The starting design is an antibody Fv directed at the UPF0102 protein KU39_425 from Gammaproteobacteria. Its light chain sits mainly against a helical stretch of the target, while its heavy chain covers the neighbouring strands and C-terminal tail.

Target sequence: MRTKGSDAERYALSYLKKQGLMLLQQNYSCRFGEIDLVMQEHTDLIFIEVRYRKSALFGSPAATVNYKKQQRIIKTARHYLSKLSHTPNCRFDVIAITGSLLEWIQDAFQV

Starting design: VH: EVQLVQSGAEVKKPGASVKVSCKASGYEFTFNNMHWVRQAPGQGLEWIGYIRPRNGNPTYARKFQGRVTMTADTSTSTVYMELSSLRSEDTAVYYCARLHNALRRGDNYWGQGTLVTVSS VL: DVQVTQSPSSLSASVGDRVTITCRSSQSVGKFAGIASLSWYLHKPGKAPQLLIYEVNYRASGVPDRFSGSGSGTDFTLTISSLQPEDFATYYCQQIIRRTVTFGQGTKVEIK

Predicted structure:
């Protein structure tokens, strides 16, 4: 049995694969935090936060990632990159799911 | 090798605008923010803002909000900084720069500087 | 708005002296998740600024080990252990909070 968050992540992954992205890692975590999806577009690394809410009536826009969460995601990405021989071009995307509506916000926040 | 080459010196009158260019080479232009920093004679370094070329989104220092416009042309790998309503205190050397950040640790790439002189 | 104040504004020193410059911020430099975006720059007239120290205490590439940085919270220090002729310049601290860059007002190091 899967949670609503797990279903949202699978939906996001399926959508992004159809857009031509290749999955490198799911649920990458370290002592600093977690990244829902690490994907690749050509040679670019894409760190993805998947956000779900049932409807727009539940407060803040689903696409918004607060500053504290951004810093945790950035630190976690830095940990992921530390294992590579050089730092590829990378960006941070958000997949915002409201009910069944999916919005892909590329370059949602920057370092 | 990373190079940032800026446009030449400019002389302007108060109330005019100036547009300084910065052509980048030797790296992936679209994924690295380009900062602008100036130094007026006898003054310290002053951050103006940055632009992210990939999406054209700038962030401006509060002091310059409303007077500065930054744009990027990905086809020529060039960023532009336009400062309007010039005053004598805008006389400065203007630098474009790629600066250190949490993922590009130790980045330190600067253009040669562009002298802008505002005089009547 | 973040305010960044350096001390002293200027100093006179001789080659071989130990020089200490301080930088105080009106807001704590971000320490959440261990990323502290406090840097030190050297600037000489007619040249672009040069990065010396990033993330409080990491030397940039090619920077001699006589330069060191320390500090936390709101208070930070650049130390030059033995001043050399090429070190007479103006020094700036720089911090980044929420993508806003702020430079200190500068410390001019002059020959005595």
């Amino acid at each position: 049995m899967r949670t609503k968050g797990s279903d949202a992540e699978r939906y996001a992954l399926s959508y992004l694969k159809k857009q031509g992205l290749m999955l490198l890692q799911q649920n990458y975590s370290c002592r600093f935090g977690e990244i829902d999806l690490v994907m690749q577009e050509h040679t670019d690394l894409i760190f993805i936060e998947v956000r779900y809410r049932k409807s727009a009536l539940f407060g803040s826009p689903a696409a918004t990632v607060n500053y504290k969460k951004q810093q945790r995601i950035i630190k976690t990405a830095r940990h992921y990159l530390s294992k590579l021989s050089h730092t590829p071009n990378c960006r941070f995307d958000v997949i915002a799911i409201t009910g069944s509506l999916l919005e892909w916000i590329q370059d949602a926040f920057q370092v | 090798e990373v190079q940032l080459v800026q446009s030449g010196a400019e002389v302007k009158k108060p109330g005019a605008s100036v547009k300084v260019s910065c052509k980048a080479s030797g790296y992936e232009f679209t994924f690295n923010n380009m900062h602008w920093v100036r130094q007026a004679p006898g003054q310290g370094l002053e951050w103006i803002g940055y632009i992210r070329p990939r999406n054209g989104n700038p962030t401006y220092a509060r002091k310059f909000q409303g007077r500065v416009t930054m744009t990027a042309d990905t086809s020529t790998s060039t960023v532009y900084m336009e400062l309007s309503s010039l005053r004598s205190e805008d006389t400065a050397v203007y630098y474009c720069a790629r600066l250190h950040n949490a993922l590009r640790r130790g980045d330190n790439y600067w253009g040669q500087g562009t002298l802008v002189t505002v005089s009547s | 708005d973040v305010q960044v104040t350096q001390s002293p504004s200027s100093l006179s020193a001789s080659v071989g002296d130990r020089v200490t410059i301080t930088c105080r911020s009106s807001q704590s430099v971000g320490k959440f998740a261990g990323i502290a975006s406090l840097s030190w720059y050297l600037h000489k007239p007619g040249k672009a600024p040069q990065l010396l120290i990033y993330e409080v205490n990491y030397r940039a590439s090619g920077v001699p080990d006589r330069f060191s940085g320390s500090g936390s919270g709101t208070d930070f220090t650049l130390t030059i252990s033995s001043l050399q002729p090429e070190d007479f310049a103006t020094y700036y601290c720089q911090q980044i909070i929420r993508r806003t860059v702020t430079f200190g007002q500068g410390t001019k190091v002059e020959i005595k």

All structures and outcomes here are computed predictions, with no experiment behind them. Binder residues carry H: or L: for the heavy or light chain and are numbered sequentially along each, while target residues have no prefix.

H:F31 rests on D44, N89, C90 and R91, and H:L103 lies against R78, F92 and V111. H:R52 and H:R54 form salt bridges with D107, as L:E55 does with R78. Each variant is compared with the reference, the best design so far.

## Variant 1: H:105 and L:34

The prediction is that H:R105->T/L:G34->F greatly weakens binding. In the reference, H:R105 lies against R78 despite their like charges, and L:G34 grazes K75. The variant cannot be placed reliably, so its contacts are unknown. The light-chain loop may need glycine's small size or flexibility, but the two effects cannot be separated.

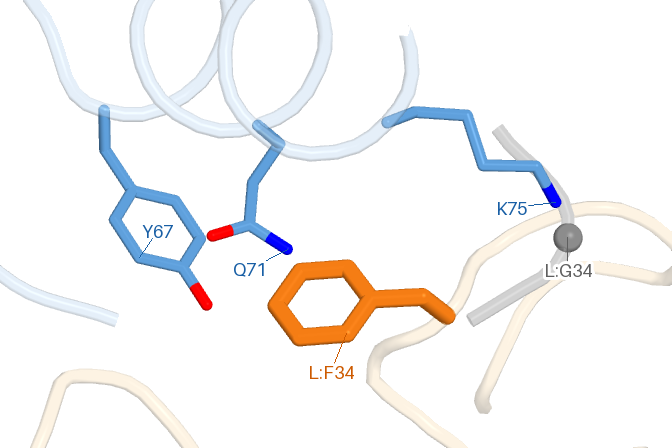
L:G34->F overlaid on the reference pose near Y67, Q71 and K75, with the old residue gray, the new one orange and target residues blue. The close-ups each come from a single predicted structure, whose polar contacts are dashed; the text goes by what most predictions agree on, which may be fewer bonds.

## Variant 2: H:28 and L:33

In the model, H:E28->N/L:A33->S looks like an improvement. H:N28 meets N89 more lightly than glutamate does, while L:33 trades a backbone hydrogen bond with K75 for packing on Q71. A small polar serine may suit that glutamine, although the contacts do not clearly explain the gain. Both replacements are carried forward.

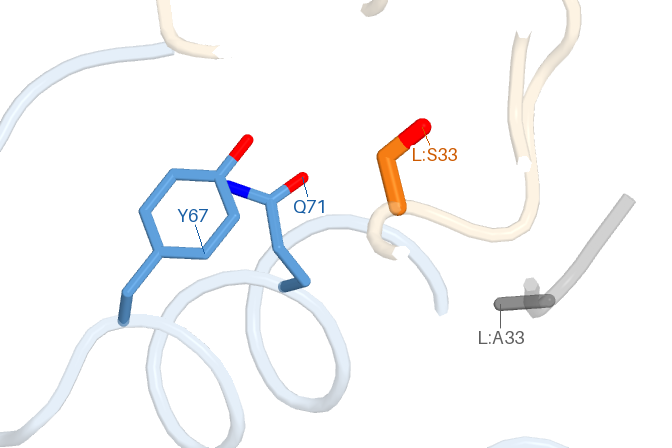
L:A33->S near Y67 and Q71, with the old binder overlaid on the new pose.

## Variant 3: H:54 and H:105

H:R54->D/H:R105->Y is expected to bind far less tightly than the reference. H:R54 normally pairs with D107, hydrogen-bonds to Q106 and lies along R91. No dependable pose emerges for the variant, but aspartate would put a negative charge near D107, plausibly turning attraction into repulsion.

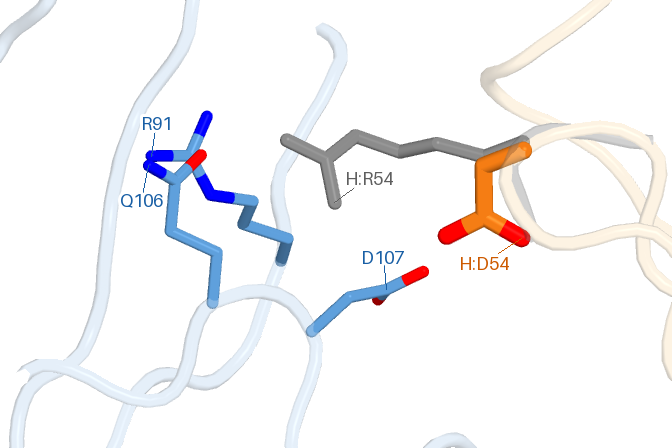
H:R54->D overlaid on the reference pose near R91, Q106 and D107.

## Variant 4: H:55 and L:35

Set against the reference, H:N55->Y/L:I35->W has much weaker predicted binding. H:N55 only brushes D107 and Q110, whereas L:I35 rests against K75 and R78. The variant's position is uncertain, and either aromatic ring might be too bulky for its site.

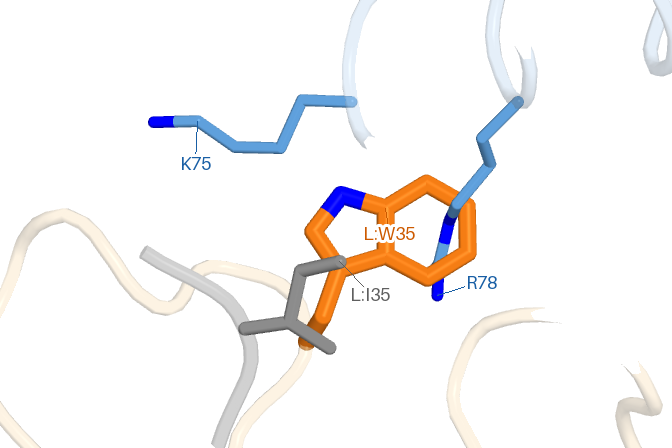
L:I35->W overlaid on the reference pose near K75 and R78.

## Variant 5: H:52 and H:54

For H:R52->H/H:R54->Q, computed affinity falls sharply. Both arginines form salt bridges with D107 in the reference, and the variant has no convincing pose. Histidine and glutamine are shorter and largely uncharged, so the aspartate probably loses its charge partners in this loop.

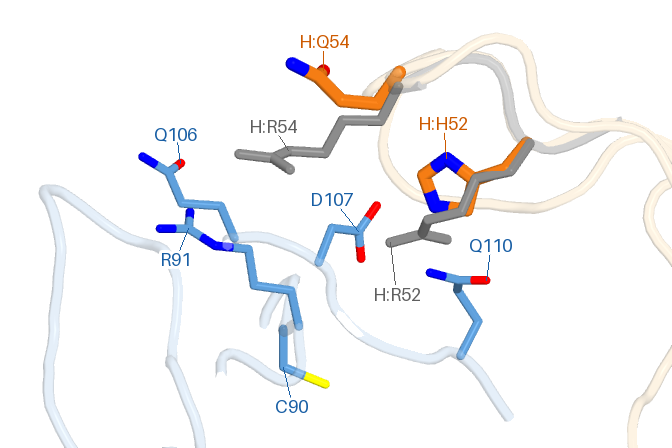
H:R52->H/H:R54->Q overlaid on the reference pose near R91, Q106, D107 and Q110.

## Variant 6: H:28 and L:34

The modelled effect of H:N28->L/L:G34->R is to reduce binding severely. The original residues make only glancing contact, with N89 and K75 respectively, and the new contacts cannot be assigned. Arginine would add bulk and positive charge near K75. As in variant 1, losing the glycine may be costly.

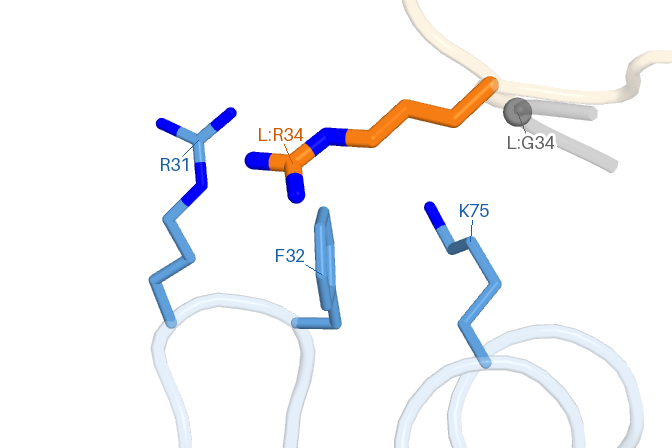
L:G34->R overlaid on the reference pose near the target's R31, F32 and K75.

## Variant 7: H:33 and H:52

The prediction is that H:N33->K/H:R52->Y strengthens binding. H:N33 has no stable target contact, but the longer lysine reaches the backbone of V111 and donates a hydrogen bond. H:Y52 exchanges the salt bridge with D107 for a hydrogen bond and still lies against D107 and Q110.

With H:R54 supplying a positive charge, a neutral donor seems sufficient at H:52. Either replacement or both may account for the gain, and both enter the reference.

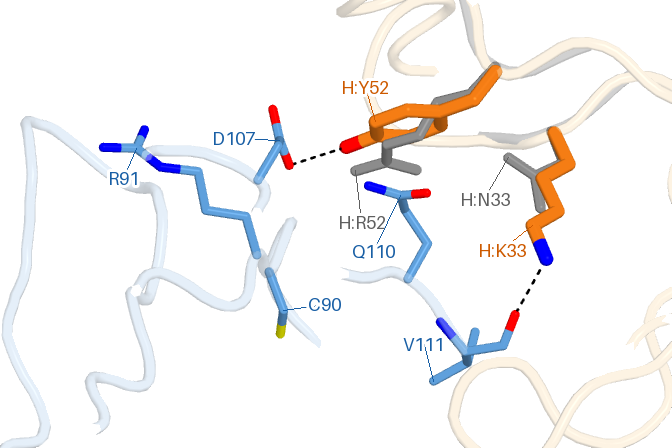
H:N33->K/H:R52->Y with D107, Q110 and V111.

## Variant 8: H:104 and L:99

In the model, H:R104->L/L:R99->K looks like a step backward. H:R104 hydrogen-bonds to the backbone of T87 and P88, and L:R99 to Q70 and the backbone of Q110. Neither new residue holds a steady contact, although H:N28 gains a hydrogen bond to N89. Since lysine keeps the charge, L:99 probably relies on arginine's reach and branched donor group.

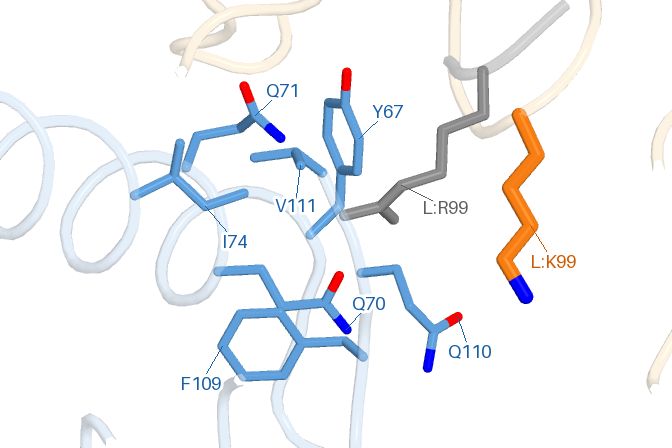
L:R99->K with Y67, Q70 and Q110.

## Variant 9: H:28 and H:105

H:N28->L/H:R105->Y is expected to bind less tightly than the reference. Leucine touches N89, as asparagine now does. Tyrosine stays against R78, removes the like-charge pairing and adds a hydrogen bond. These seemingly favorable contacts do not explain the loss.

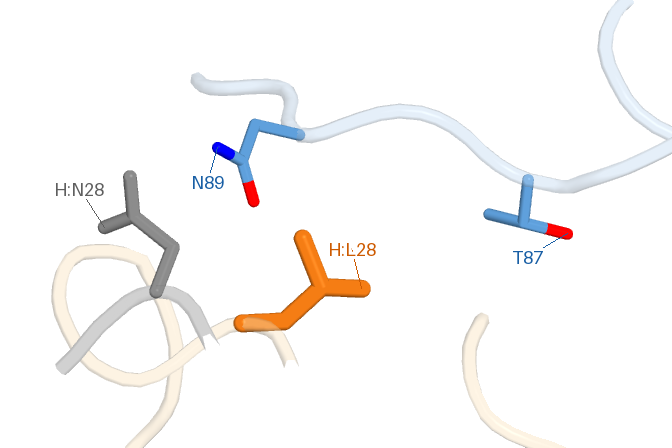
H:N28->L with T87 and N89.

## Variant 10: H:31 and L:35

Set against the reference, H:F31->R/L:I35->Q has much weaker predicted binding. The phenyl ring's packing across D44, N89, C90 and R91 gives way to a positive charge near R91. H:R54 also loses contact with R91, and H:N28 with N89.

L:35 shifts from K75 to Y67 and Q71, making a backbone hydrogen bond with the latter, and L:F32 picks up R72. These gains apparently cannot offset the disruption around H:31.

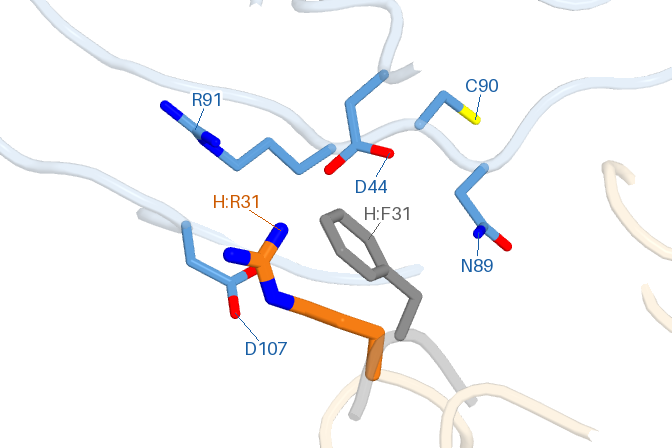
H:F31->R with D44, N89, C90 and R91.

## Variant 11: H:55 and H:103

For H:N55->L/H:L103->F, computed affinity drops steeply. H:L103 nestles among R78, L81, F92 and V111, a largely hydrophobic site, while H:N55 skirts the polar D107 and Q110. The variant yields no trustworthy pose. A rigid ring may overfill the first site, or leucine may suit the second poorly.

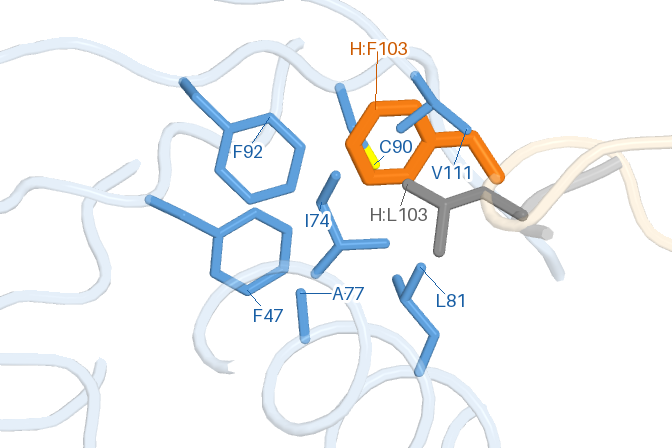
H:L103->F with I74, L81, F92 and V111.

## Variant 12: H:31 and L:33

The modelled effect of H:F31->D/L:S33->T is to reduce binding greatly. Aspartate retains only the N89 contact, and H:R54 no longer packs against R91. Threonine keeps Q71 and adds Y67 and a backbone hydrogen bond to K75. Together with variant 10, this suggests that neither charge can substitute for a broad nonpolar ring at H:31.

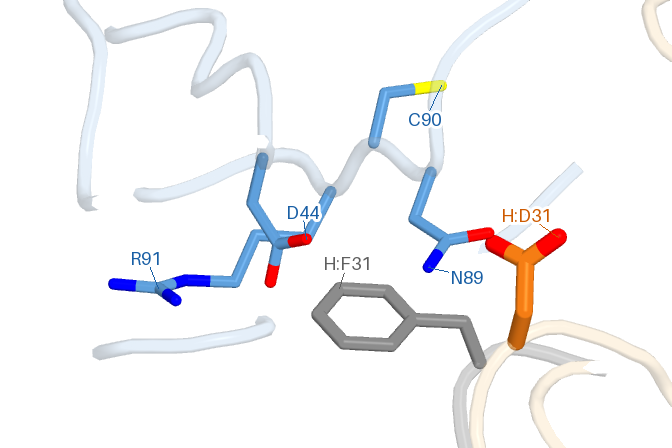
H:F31->D with D44, N89, C90 and R91.

## Variant 13: H:105 and L:98

In the model, H:R105->P/L:R98->N makes little difference. Proline removes the like charge near R78 but scarcely reaches that residue. L:N98 stays on Y67 and adds a backbone hydrogen bond, while L:R99 loses its bonds to Q70 and Q110. Gains and losses may cancel, and the reference is retained.

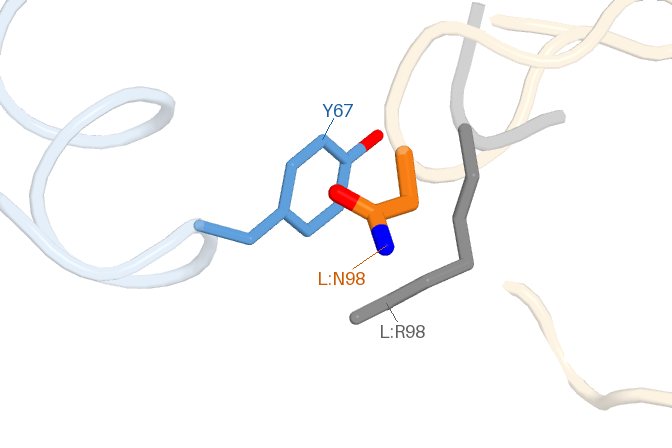
L:R98->N with Y67.

## Variant 14: H:103 and H:105

H:L103->Y/H:R105->H is expected to bind far less tightly than the reference. Both original residues touch R78, with leucine also meeting L81, F92 and V111, and the variant cannot be positioned with confidence. Because variant 13 tolerates a change at H:105, suspicion falls on the large, polar-tipped tyrosine in leucine's hydrophobic site.

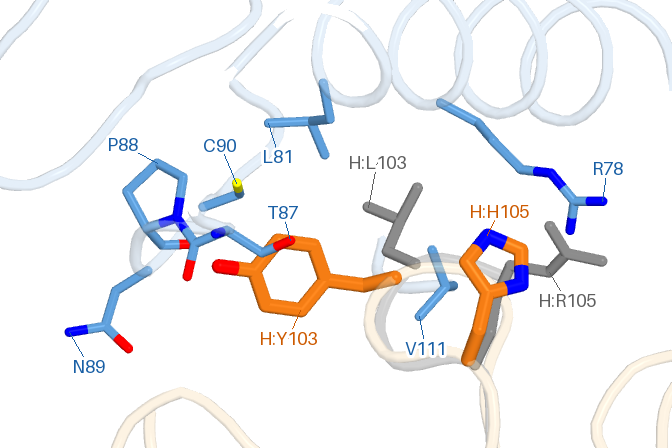
H:L103->Y/H:R105->H overlaid on the reference pose near R78, L81 and V111.

## Variant 15: H:28 and L:31

Set against the reference, H:N28->E/L:K31->D has tighter predicted binding. L:K31 has no lasting target contact, whereas aspartate forms a salt bridge with K75. H:28 returns to its starting glutamate and stays on N89, and L:S33 loses Q71.

The charge reversal is the likelier cause, since an acid complements this basic helix, though it is not tested alone. Both replacements are carried forward.

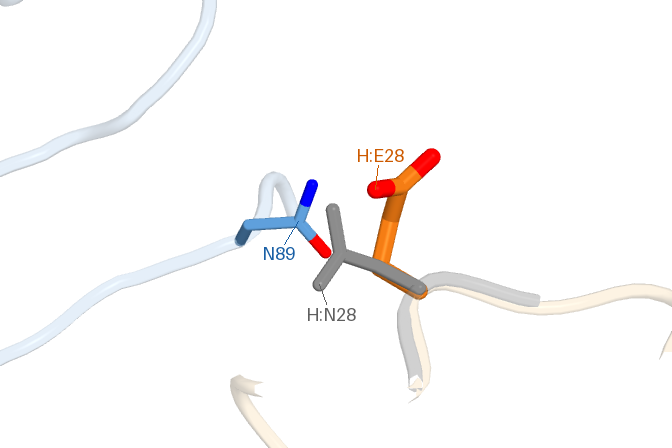
H:N28->E with N89.

## Variant 16: H:54 and H:101

For H:R54->E/H:N101->F, computed affinity falls a long way. The replacements remove the arginine that engages Q106 and D107 and enlarge a residue lying against V111. No reliable pose results. As in variant 3, an acid facing D107 is a plausible cause, and crowding at V111 may add to it.

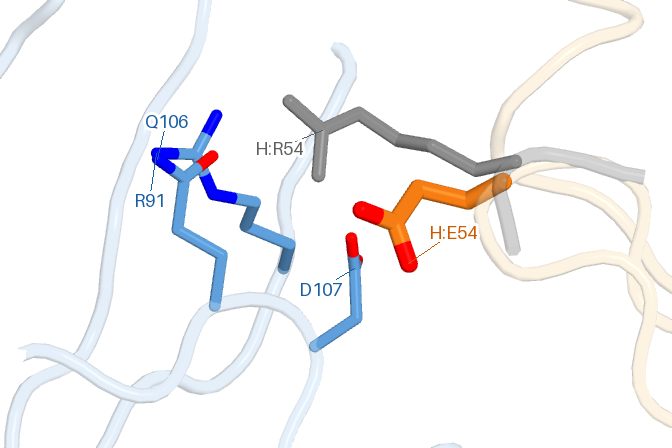
H:R54->E overlaid on the reference pose near R91, Q106 and D107.

## Variant 17: H:31 and H:52

The modelled effect of H:F31->Y/H:Y52->R is a large loss of binding. H:Y31 keeps phenylalanine's packing and adds a hydrogen bond to D44. H:R52 restores the salt bridge with D107 and still touches Q110, but lacks tyrosine's packing on D107. Elsewhere, L:F32 gains contact with K68, and L:S33 a backbone hydrogen bond to K75.

The contacts do not account for so large a loss. Burying a hydroxyl at H:31 may be costly, or the reversal at H:52 may undo some of variant 7's gain.

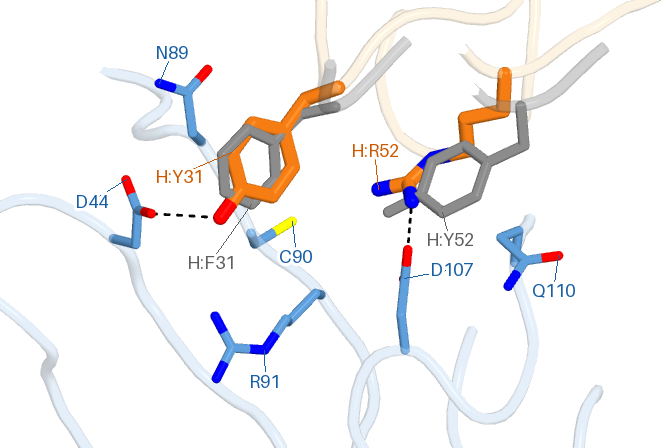
H:F31->Y/H:Y52->R with D44, R91, D107 and Q110.

## The resulting design

The best design overall is variant 15, which is predicted to bind far better than the start. It differs from the start by H:N33->K/H:R52->Y/L:K31->D/L:A33->S, and its interface is modelled with confidence.

Final design: VH: EVQLVQSGAEVKKPGASVKVSCKASGYEFTFNKMHWVRQAPGQGLEWIGYIYPRNGNPTYARKFQGRVTMTADTSTSTVYMELSSLRSEDTAVYYCARLHNALRRGDNYWGQGTLVTVSS VL: DVQVTQSPSSLSASVGDRVTITCRSSQSVGDFSGIASLSWYLHKPGKAPQLLIYEVNYRASGVPDRFSGSGSGTDFTLTISSLQPEDFATYYCQQIIRRTVTFGQGTKVEIK

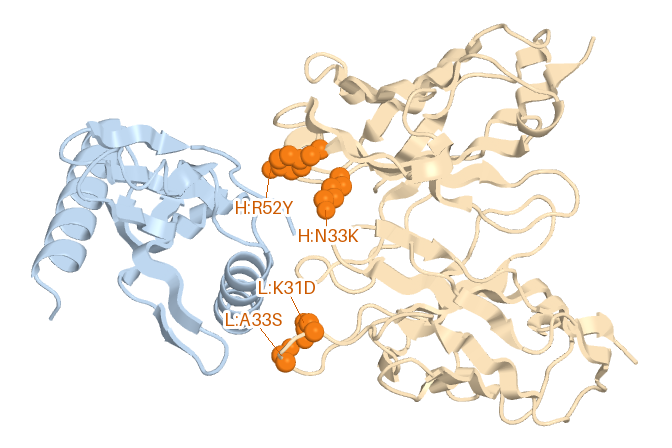
The final complex, with the target pale blue, the binder pale orange and side chains that differ from the start as orange spheres.

## What this target wants

Because replacements come in pairs, preferences at single positions are inferences. The predictions favor two nonpolar anchors: phenylalanine at H:31, across D44 and N89 to R91, and leucine at H:103, against L81, F92 and V111.

Around the target's tail they favor hydrogen-bond donors: arginine at H:54 and tyrosine at H:52 for D107, lysine at H:33 for V111, and arginine at L:99 to link Q110 with Q70. Arginine at H:104 similarly holds the backbone of T87 and P88. The basic helix is best met by acids, with L:D31 facing K75 and L:E55 facing R78.

The predictions disfavor acids at H:54, charged residues at H:31, aromatic rings at H:103 and large side chains at L:34. Every variant that alters H:N55 or L:I35 also fares badly, whereas H:105 and L:98 allow some change. Added hydrogen bonds do not ensure better predicted binding, and the favored designs all leave both nonpolar anchors intact.